Designing a minibinder against ribonuclease VapC

The site on the ribonuclease VapC from Methylobacterium posed a problem of mixed chemistry. Its largely helical surface set aliphatic and aromatic side chains beside glutamates and arginines, so a binder had to cover greasy patches without stranding the neighboring charges. All structures here were modeled rather than measured, and every effect on binding is therefore a prediction.

Target sequence: MSRIYCDTNILLPAFVKEAESLRIEAWLHDPAVQPVLSDLVVLEFSATLSRLVRERRAKVDEAREVVRVFTIWRQARGRPLTITRQMFALARIIVEDATLGVRGPDALHLALLQVTGLPFATFDARLARAAAGLGLTTMEPPPL

Starting minibinder, 91 residues: GEEYEVEVKFEFDGDEFDLEVEFDADSSDWPGRVKKEIKVKDSDGDEDYIAKLSIYVLPFEDNDVIVVLDLKDKDGNVVHEKDGILKAKKL

Computed backbone of the complex, before any changes:
Amino acid sequence: MSRIYCDTNILLPAFVKEAESLRIEAWLHDPAVQPVLSDLVVLEFSATLSRLVRERRAKVDEAREVVRVFTIWRQARGRPLTITRQMFALARIIVEDATLGVRGPDALHLALLQVTGLPFATFDARLARAAAGLGLTTMEPPPL
Amino acid sequence: GEEYEVEVKFEFDGDEFDLEVEFDADSSDWPGRVKKEIKVKDSDGDEDYIAKLSIYVLPFEDNDVIVVLDLKDKDGNVVHEKDGILKAKKL
Repeated sequence: MSRIYCDTNILLPAFVKEAESLRIEAWLHDPAVQPVLSDLVVLEFSATLSRLVRERRAKVDEAREVVRVFTIWRQARGRPLTITRQMFALARIIVEDATLGVRGPDALHLALLQVTGLPFATFDARLARAAAGLGLTTMEPPPL
Repeated sequence: GEEYEVEVKFEFDGDEFDLEVEFDADSSDWPGRVKKEIKVKDSDGDEDYIAKLSIYVLPFEDNDVIVVLDLKDKDGNVVHEKDGILKAKKL
């Protein structure tokens, strides 16, 4: 199994019908893939579903069900990554570098990756470019 | 599709519920999700409930499924929840 740090946008299609749903479902079925999630990803997942409700793209009951399913799934398949004070300290240095132009949550993702050396799966092209600029490994799930 | 069965067991209000739910893994409006509603009674047959289930056939080992279940009383109130990873049996 290869451990891969996954942000919310790479995981969401497995739980909410989107264009990439079949691709992500197939990718997460691969036994060689071991998703790694921090509590930041878990928080952002709930925040994303709350936003879909506010935008009337999901009903409250449906969003609540998806959060329940995601919780069960991540406890069974996800490997937790604890956020440490060191990671926050690194994130502060990253966000203070004006040439990188990243916000706090994105800087925390990057700091987590610097500390762990894990490859990073994301659909966020700007965040992927920032990670690559820091010499971090990025990847995209294979197409169907 | 292929027919599968999942057994969902839980206890509520002193009664044991044992539901055998058949589903077709390919019959979802979204890959890997099947919704079911089942009428059930308490152990004495005195109270009617509706078990509303969503079954997610997500990327797990062979025949594991995620089940989220709401047990509703006759007034439509959710009175119990049963969530878990269960083993589906191919029929």

At the start, binder Arg33, Ser54 and Tyr56 made polar contacts with target Glu65, while binder Asp70, Glu81 and Asp83 formed salt bridges with target Arg68. Ile66, on a binder strand, lay against target Val69, Ile72 and Trp73. Each mutant was built on and compared with the best design so far, the incumbent.

The first mutation modeled was Glu61Pro, and it appeared to leave binding about the same. The glutamate, in a binder loop, had no steady partner, and proline only grazed target His29. Little was given up or gained, and the starting design remained the incumbent.

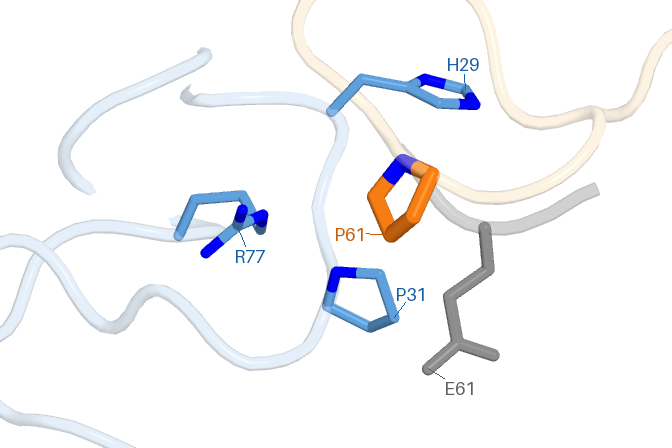
Glu61Pro is shown near target His29, Pro31 and Arg77, with the old side chain gray, the new one orange and target residues blue. Dashes in these pictures mark polar contacts in a single prediction; the text goes by what most predictions agree on, which may be fewer bonds.

The Gly84Leu mutant was expected to bind more weakly than the incumbent. Glycine and leucine alike merely brushed target Ile72 from the binder's sixth strand. Elsewhere, binder Val68 lost contact with target Glu65 and Val69, and binder Phe60 with target Ala76. The added bulk may have disturbed the fit without burying useful surface, and it was discarded.

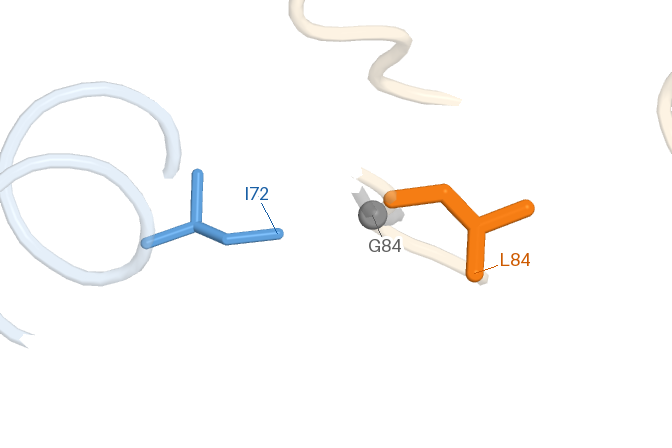
Gly84Leu is shown with target Ile72.

For Pro59Leu, the prediction was better binding. The binder's loop proline had rested against target Leu28 and His29, with a backbone hydrogen bond to target Arg77. Leucine exchanged these for contact with target Trp73. A longer, flexible hydrocarbon plausibly suited that aromatic surface, although removing proline also frees the backbone. This mutant became the incumbent.

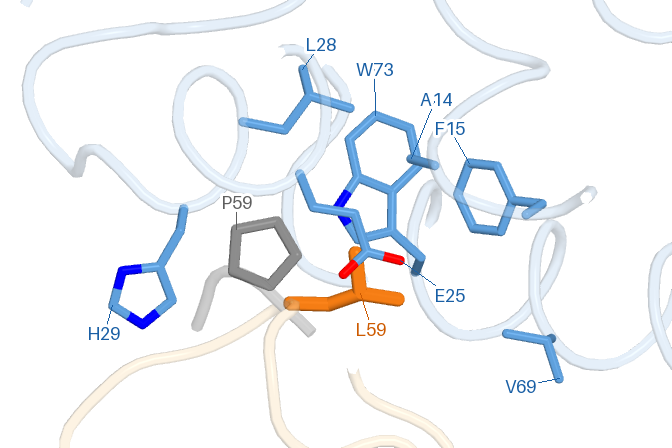
Pro59Leu is shown among target residues including Phe15, Leu28, His29 and Trp73.

Against the new incumbent, Glu61Pro was predicted to bind about equally well. Both side chains only skimmed target His29, again suggesting a peripheral position, and the glutamate was kept.

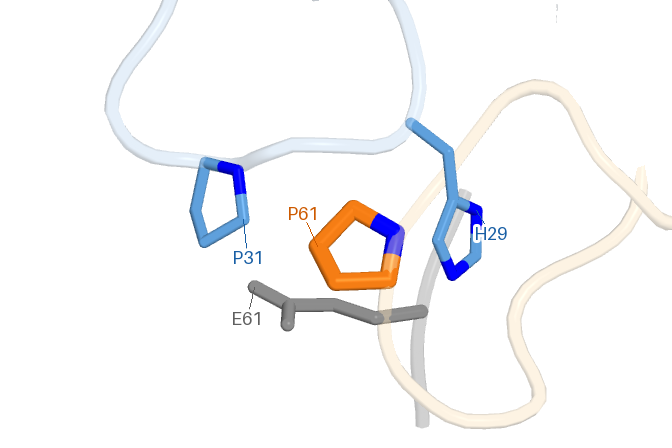
Glu61Pro is shown beside target His29 and Pro31.

Pro31Val, Arg33Ile and Leu58Val were modeled together and appeared to impair binding severely. Binder loop residue 31 moved from target Leu22 to Val16 and Val66, while residue 58 stayed against target Glu25. Isoleucine could not reproduce the salt bridge from binder Arg33 to target Glu65, and binder Tyr56 lost its hydrogen bond to that carboxylate. Losing these partners was a plausible cost, even though binder Lys35 gained a bridge to the same glutamate. The set was rejected.

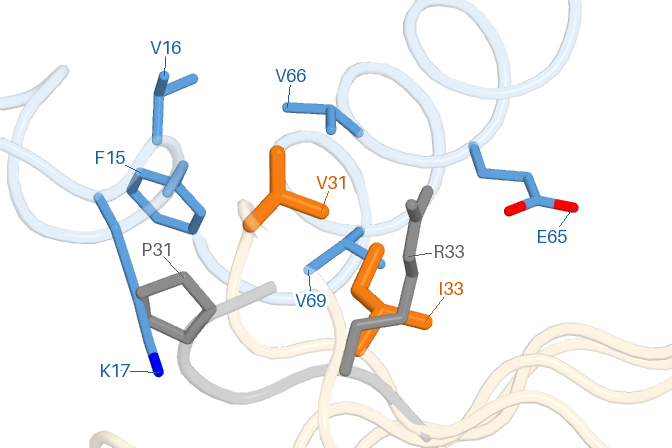
Pro31Val and Arg33Ile are shown near target Val16, Glu65, Val66 and Val69, with the old binder laid onto the new pose.

One would have expected the mutant combining Ile66Val, Asp70Tyr and Asp83Phe to bind far more weakly. The shorter valine no longer reached target Trp73. Replacing the two strand aspartates with aromatic rings removed their salt bridges to target Arg68, and the backbone hydrogen bond from binder Leu69 to that arginine vanished too. Phe83 did lie against the arginine, but a ring offers no countercharge. None of these mutations was kept.

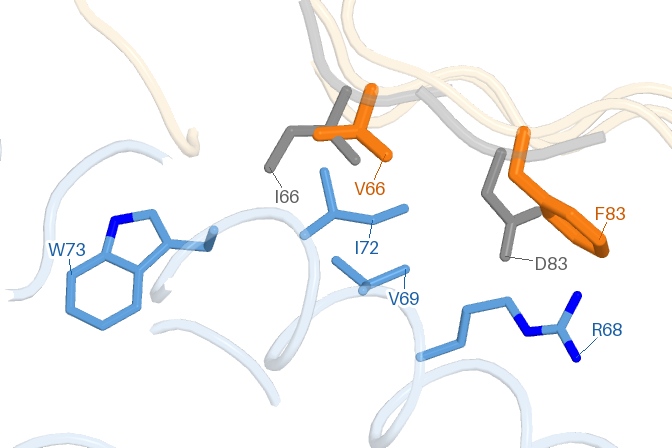
Ile66Val and Asp83Phe are shown with target Arg68, Val69, Ile72 and Trp73.

With Leu58Arg, Ile66Tyr and Asp70Glu, the forecast was much poorer binding. Binder Arg58 gained a salt bridge to target Glu25, and binder Tyr66 a hydrogen bond to target Arg68. However, the tyrosine lost target Trp73, binder Glu70 found no steady partner, and the pose shifted, breaking the backbone bond from binder Leu69. The new polar contacts apparently did not repay those losses, so the incumbent stood.

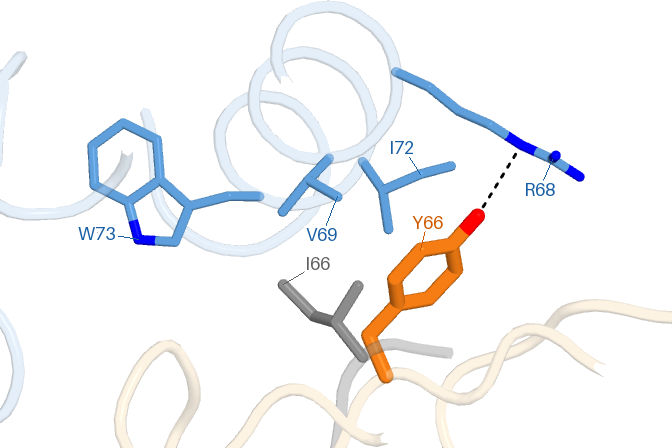
Ile66Tyr is shown with target Arg68, Val69, Ile72 and Trp73.

Relative to the incumbent, Ser54Thr with Val68Tyr and Leu69Arg was predicted to bind far worse. The original strand residues had supplied a hydrogen bond to target Glu65, a snug contact with target Glu65, Arg68 and Val69, and the backbone bond to target Arg68, respectively. The discarded mutant could not be placed reliably on the target. Crowding by the tyrosine was conceivable, but there were no trustworthy contacts to test the idea.

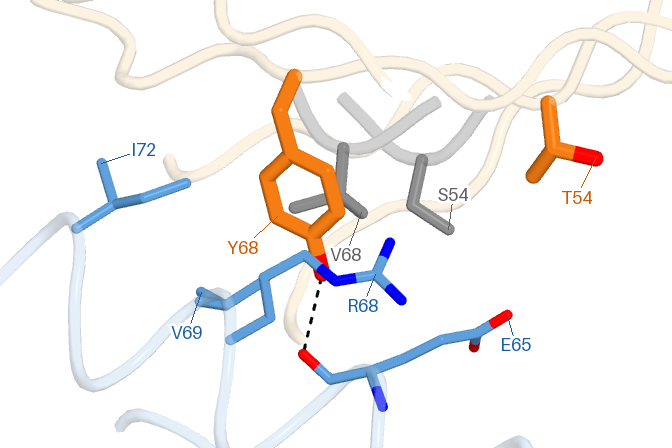
Val68Tyr and Ser54Thr are shown with target Glu65, Arg68, Val69 and Ile72.

The next model combined Arg33Lys, Tyr56Phe and Glu61Ile, which appeared to weaken binding. Binder Lys33 preserved the salt bridge to target Glu65, and binder Ile61 settled against target His29. Phenylalanine on the binder's fourth strand still covered target Val69 but lacked the hydroxyl that had bonded to target Glu65. That missing bond was a likely contributor, though it was not tested alone, and the set was dropped.

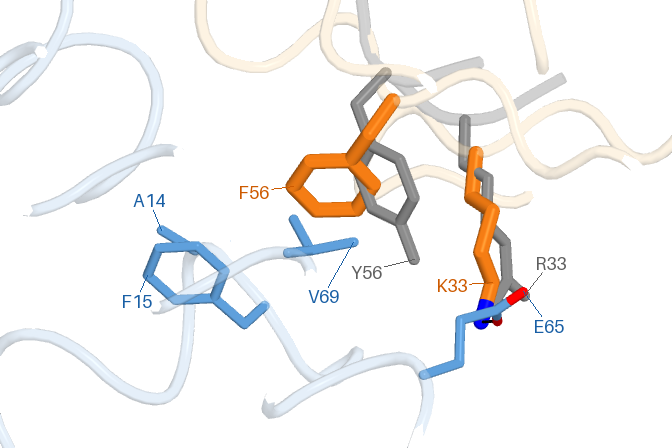
Tyr56Phe and Arg33Lys are shown with target Ala14, Phe15, Glu65 and Val69.

The Glu81Gln mutant was expected to bind about as tightly as the incumbent. The amide, on the binder's sixth strand, still lay against target Arg68 but gave up the salt bridge. This charge seemed dispensable, perhaps because binder Asp70 and Asp83 already served the arginine. The incumbent was unchanged.

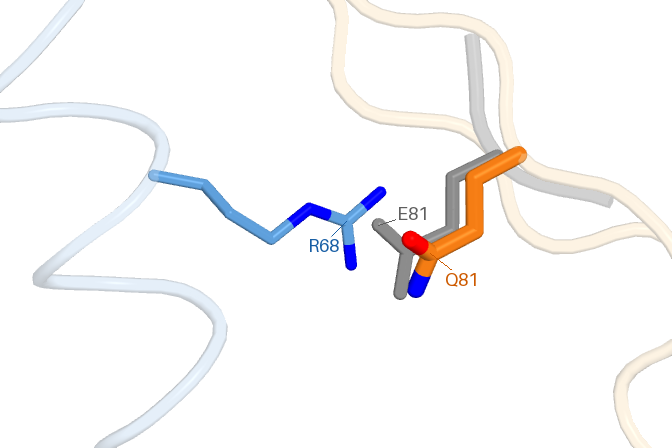
Glu81Gln is shown with target Arg68.

For Trp30Phe, Leu59Pro and Leu69Arg together, the prediction was far weaker binding. The smaller ring in the binder loop kept target Lys17, Ser21 and Glu25 but lost Ala14. Restoring proline traded target Trp73 for His29, undoing the earlier favorable mutation, and binder Arg69 made only glancing contact with target Arg68 in place of the backbone bond. Each loss may have contributed, and all three mutations were abandoned.

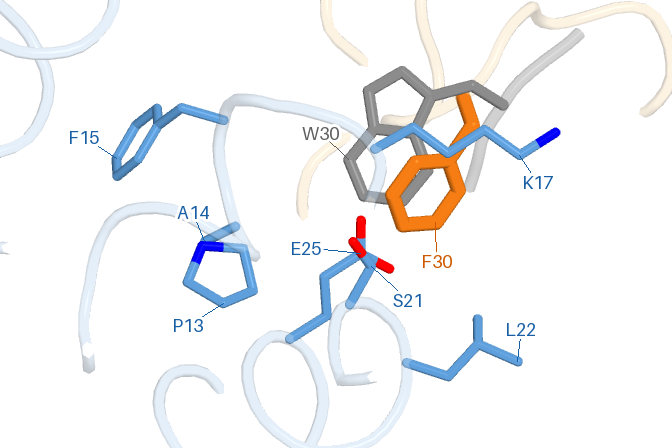
Trp30Phe is shown among target residues including Ala14, Lys17, Ser21 and Glu25.

Compared with the incumbent, Pro31Ile with Ser54Leu and Val67Leu was computed to bind worse. Binder Ile31 left target Leu22 for Phe15, Val16 and Lys17, while binder residue 67 lost its faint contact with target Ile72. Binder Leu54 pressed hydrocarbon against target Glu65 where serine had donated a hydrogen bond, and the bond from binder Tyr56 disappeared as well. A new salt bridge from binder Lys52 to that glutamate apparently did not compensate, and the mutant was set aside.

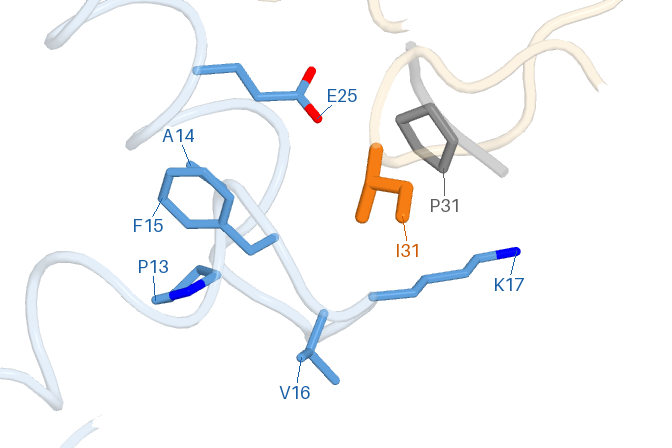
Pro31Ile is shown near target Phe15, Val16 and Lys17, with the old binder laid onto the new pose.

Leu58Gln, Phe60Trp and Asp70Glu, modeled as a group, appeared to impair binding greatly. Binder Gln58 left target Glu25 and formed hydrogen bonds with target Ala14 and His29, but the larger ring at loop position 60 lost target Ala76 and Arg77. Binder Glu70 paired with target Arg64 instead of Arg68, and the backbone bond from binder Leu69 broke. Neither enlarged side chain held its predecessor's place, and the group was rejected.

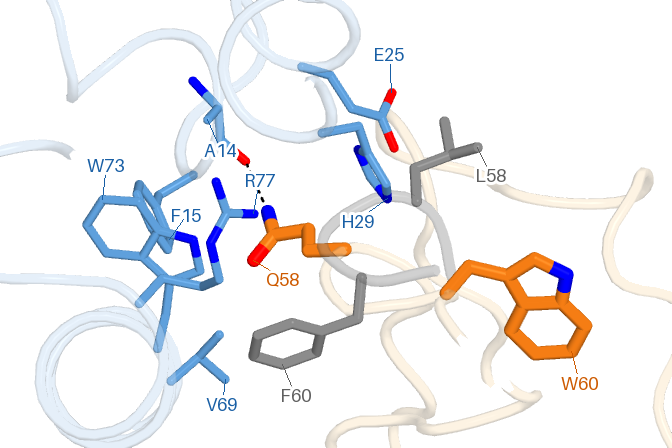
Leu58Gln and Phe60Trp are shown among target residues including Ala14, Glu25, His29 and Arg77.

One would have expected the Asp83Glu mutant to bind more weakly. The glutamate kept both the salt bridge to target Arg68 and the contact with target Ile72. Yet binder Val68 lost target Arg68 and Val69, and binder Leu69 lost its backbone bond. This single mutation suggested that length mattered even with charge conserved, perhaps because an extra methylene displaced the arginine from the neighboring strand. Aspartate stayed.

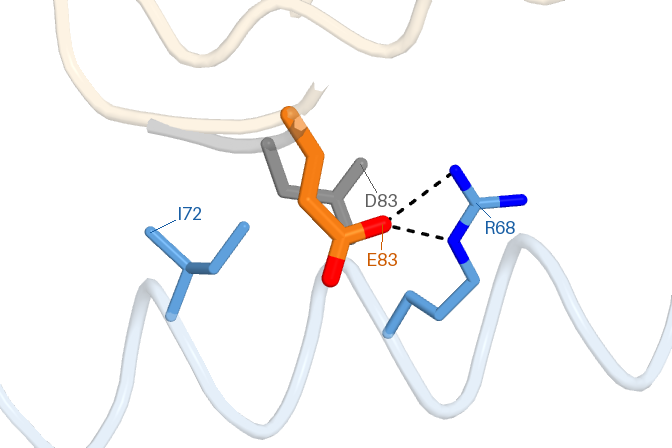
Asp83Glu is shown with target Arg68 and Ile72.

With Ser54Asn, Ile66Val and Asp70Asn, the forecast was a large loss of binding. Binder Asn54 still hydrogen-bonded to target Glu65, but binder Arg33 lost its bridge there. Valine again fell short of target Trp73, and the neutral binder Asn70 no longer held target Arg68. Conservative-looking mutations had thus eroded several parts of the interface, and none was retained.

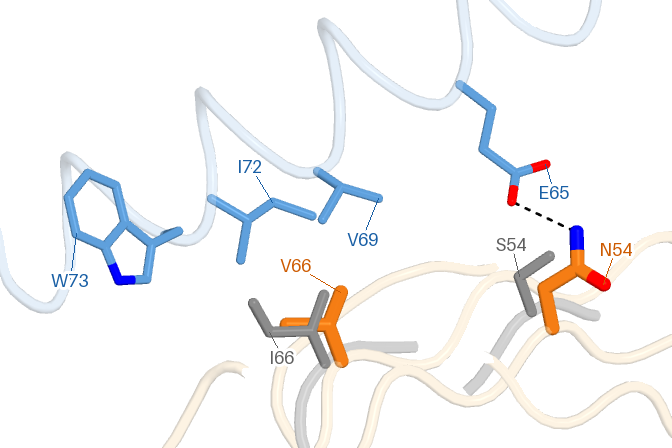
Ile66Val and Ser54Asn are shown with target Glu65, Val69, Ile72 and Trp73.

Versus the incumbent, Ile66Glu with Glu81Met and Ile85Pro was predicted to bind much worse. The two binder isoleucines had covered target Ile72, and binder Glu81 had paired with target Arg68. No dependable bound arrangement emerged, so any explanation rested on general chemistry: a carboxylate is costly to bury on a hydrophobic patch, and proline can disrupt a strand. The incumbent stood.

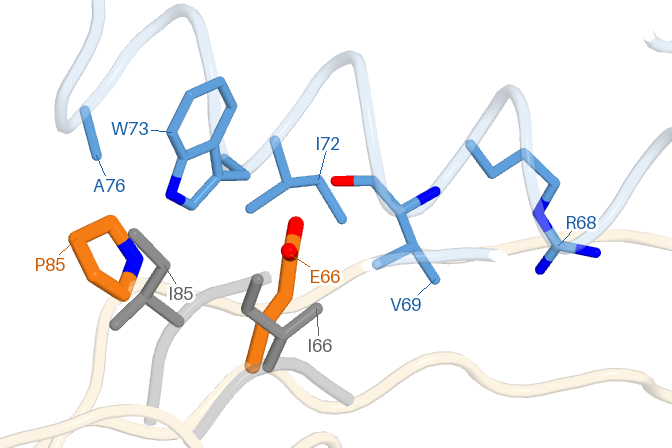
Ile66Glu and Ile85Pro are shown near target Val69, Ile72 and Trp73, with the mutant laid onto the earlier design's pose.

Gly32Leu, Lys35Arg and Leu58Gly were modeled together and appeared to enhance binding. On the binder's third strand, Lys35 had lacked a steady partner, whereas arginine formed salt bridges with target Glu62 and Glu65. Binder Leu32 lost the glycine's slight contact with target Glu25, and binder Gly58 only skirted target Glu25 and His29. Binder Asp29 also gained a bridge to target Lys17, which binder Pro31 now touched in place of Trp30. The arginine's broad guanidinium group offered an attractive explanation, but its effect was not isolated. All three mutations were carried forward.

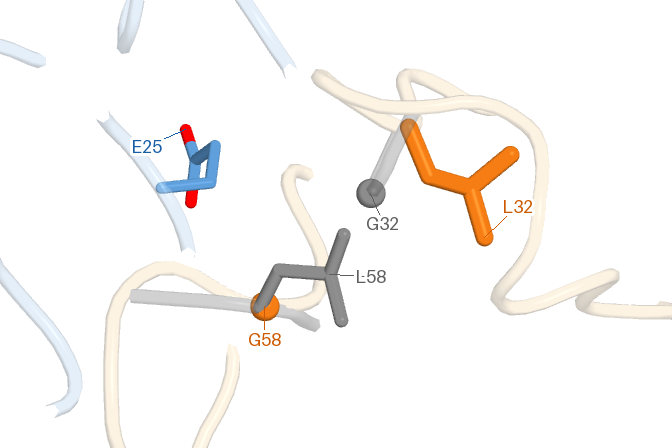
Leu58Gly and Gly32Leu are shown with target Glu25.

This mutant was the best design overall. It carried Gly32Leu, Lys35Arg, Leu58Gly and Pro59Leu, had a confidently modeled interface, and was predicted to bind far better than the start.

Final sequence: GEEYEVEVKFEFDGDEFDLEVEFDADSSDWPLRVRKEIKVKDSDGDEDYIAKLSIYVGLFEDNDVIVVLDLKDKDGNVVHEKDGILKAKKL

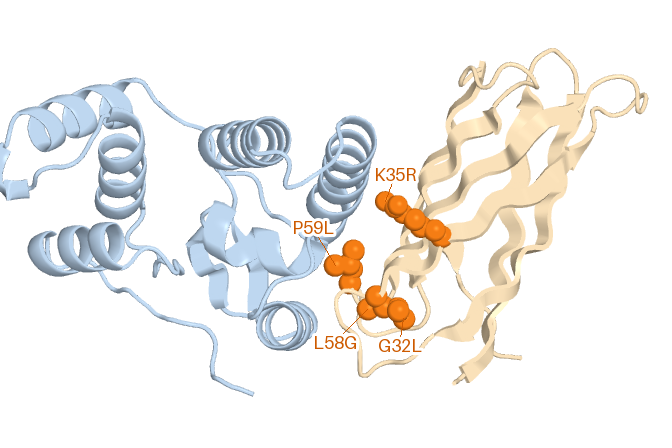
The final complex is shown with the target pale blue, the binder pale orange and the side chains that differ from the start as orange spheres.

The predictions favored surrounding target Glu62 and Glu65 with positive charges and hydrogen-bond donors, supplied by binder Arg33, Arg35, Ser54 and Tyr56. At target Arg68 they favored short carboxylates at binder positions 70 and 83, with the backbone bond from Leu69 intact. The target's Val69, Ile72 and Trp73 patch suited hydrophobic side chains, namely binder Ile66, Ile85 and Phe60, with a compact Val68 alongside. Leucine was preferred to proline at binder position 59, where it finally lay against target Ala14 and Phe15. Binder positions 61 and 81 tolerated the single mutations tried.

The predictions disfavored lengthening binder Asp83 or putting leucine at position 84. With less certainty, since these mutations came in groups, they also argued against replacing binder Ile66 or Asp70 and against stripping polar partners from target Glu65.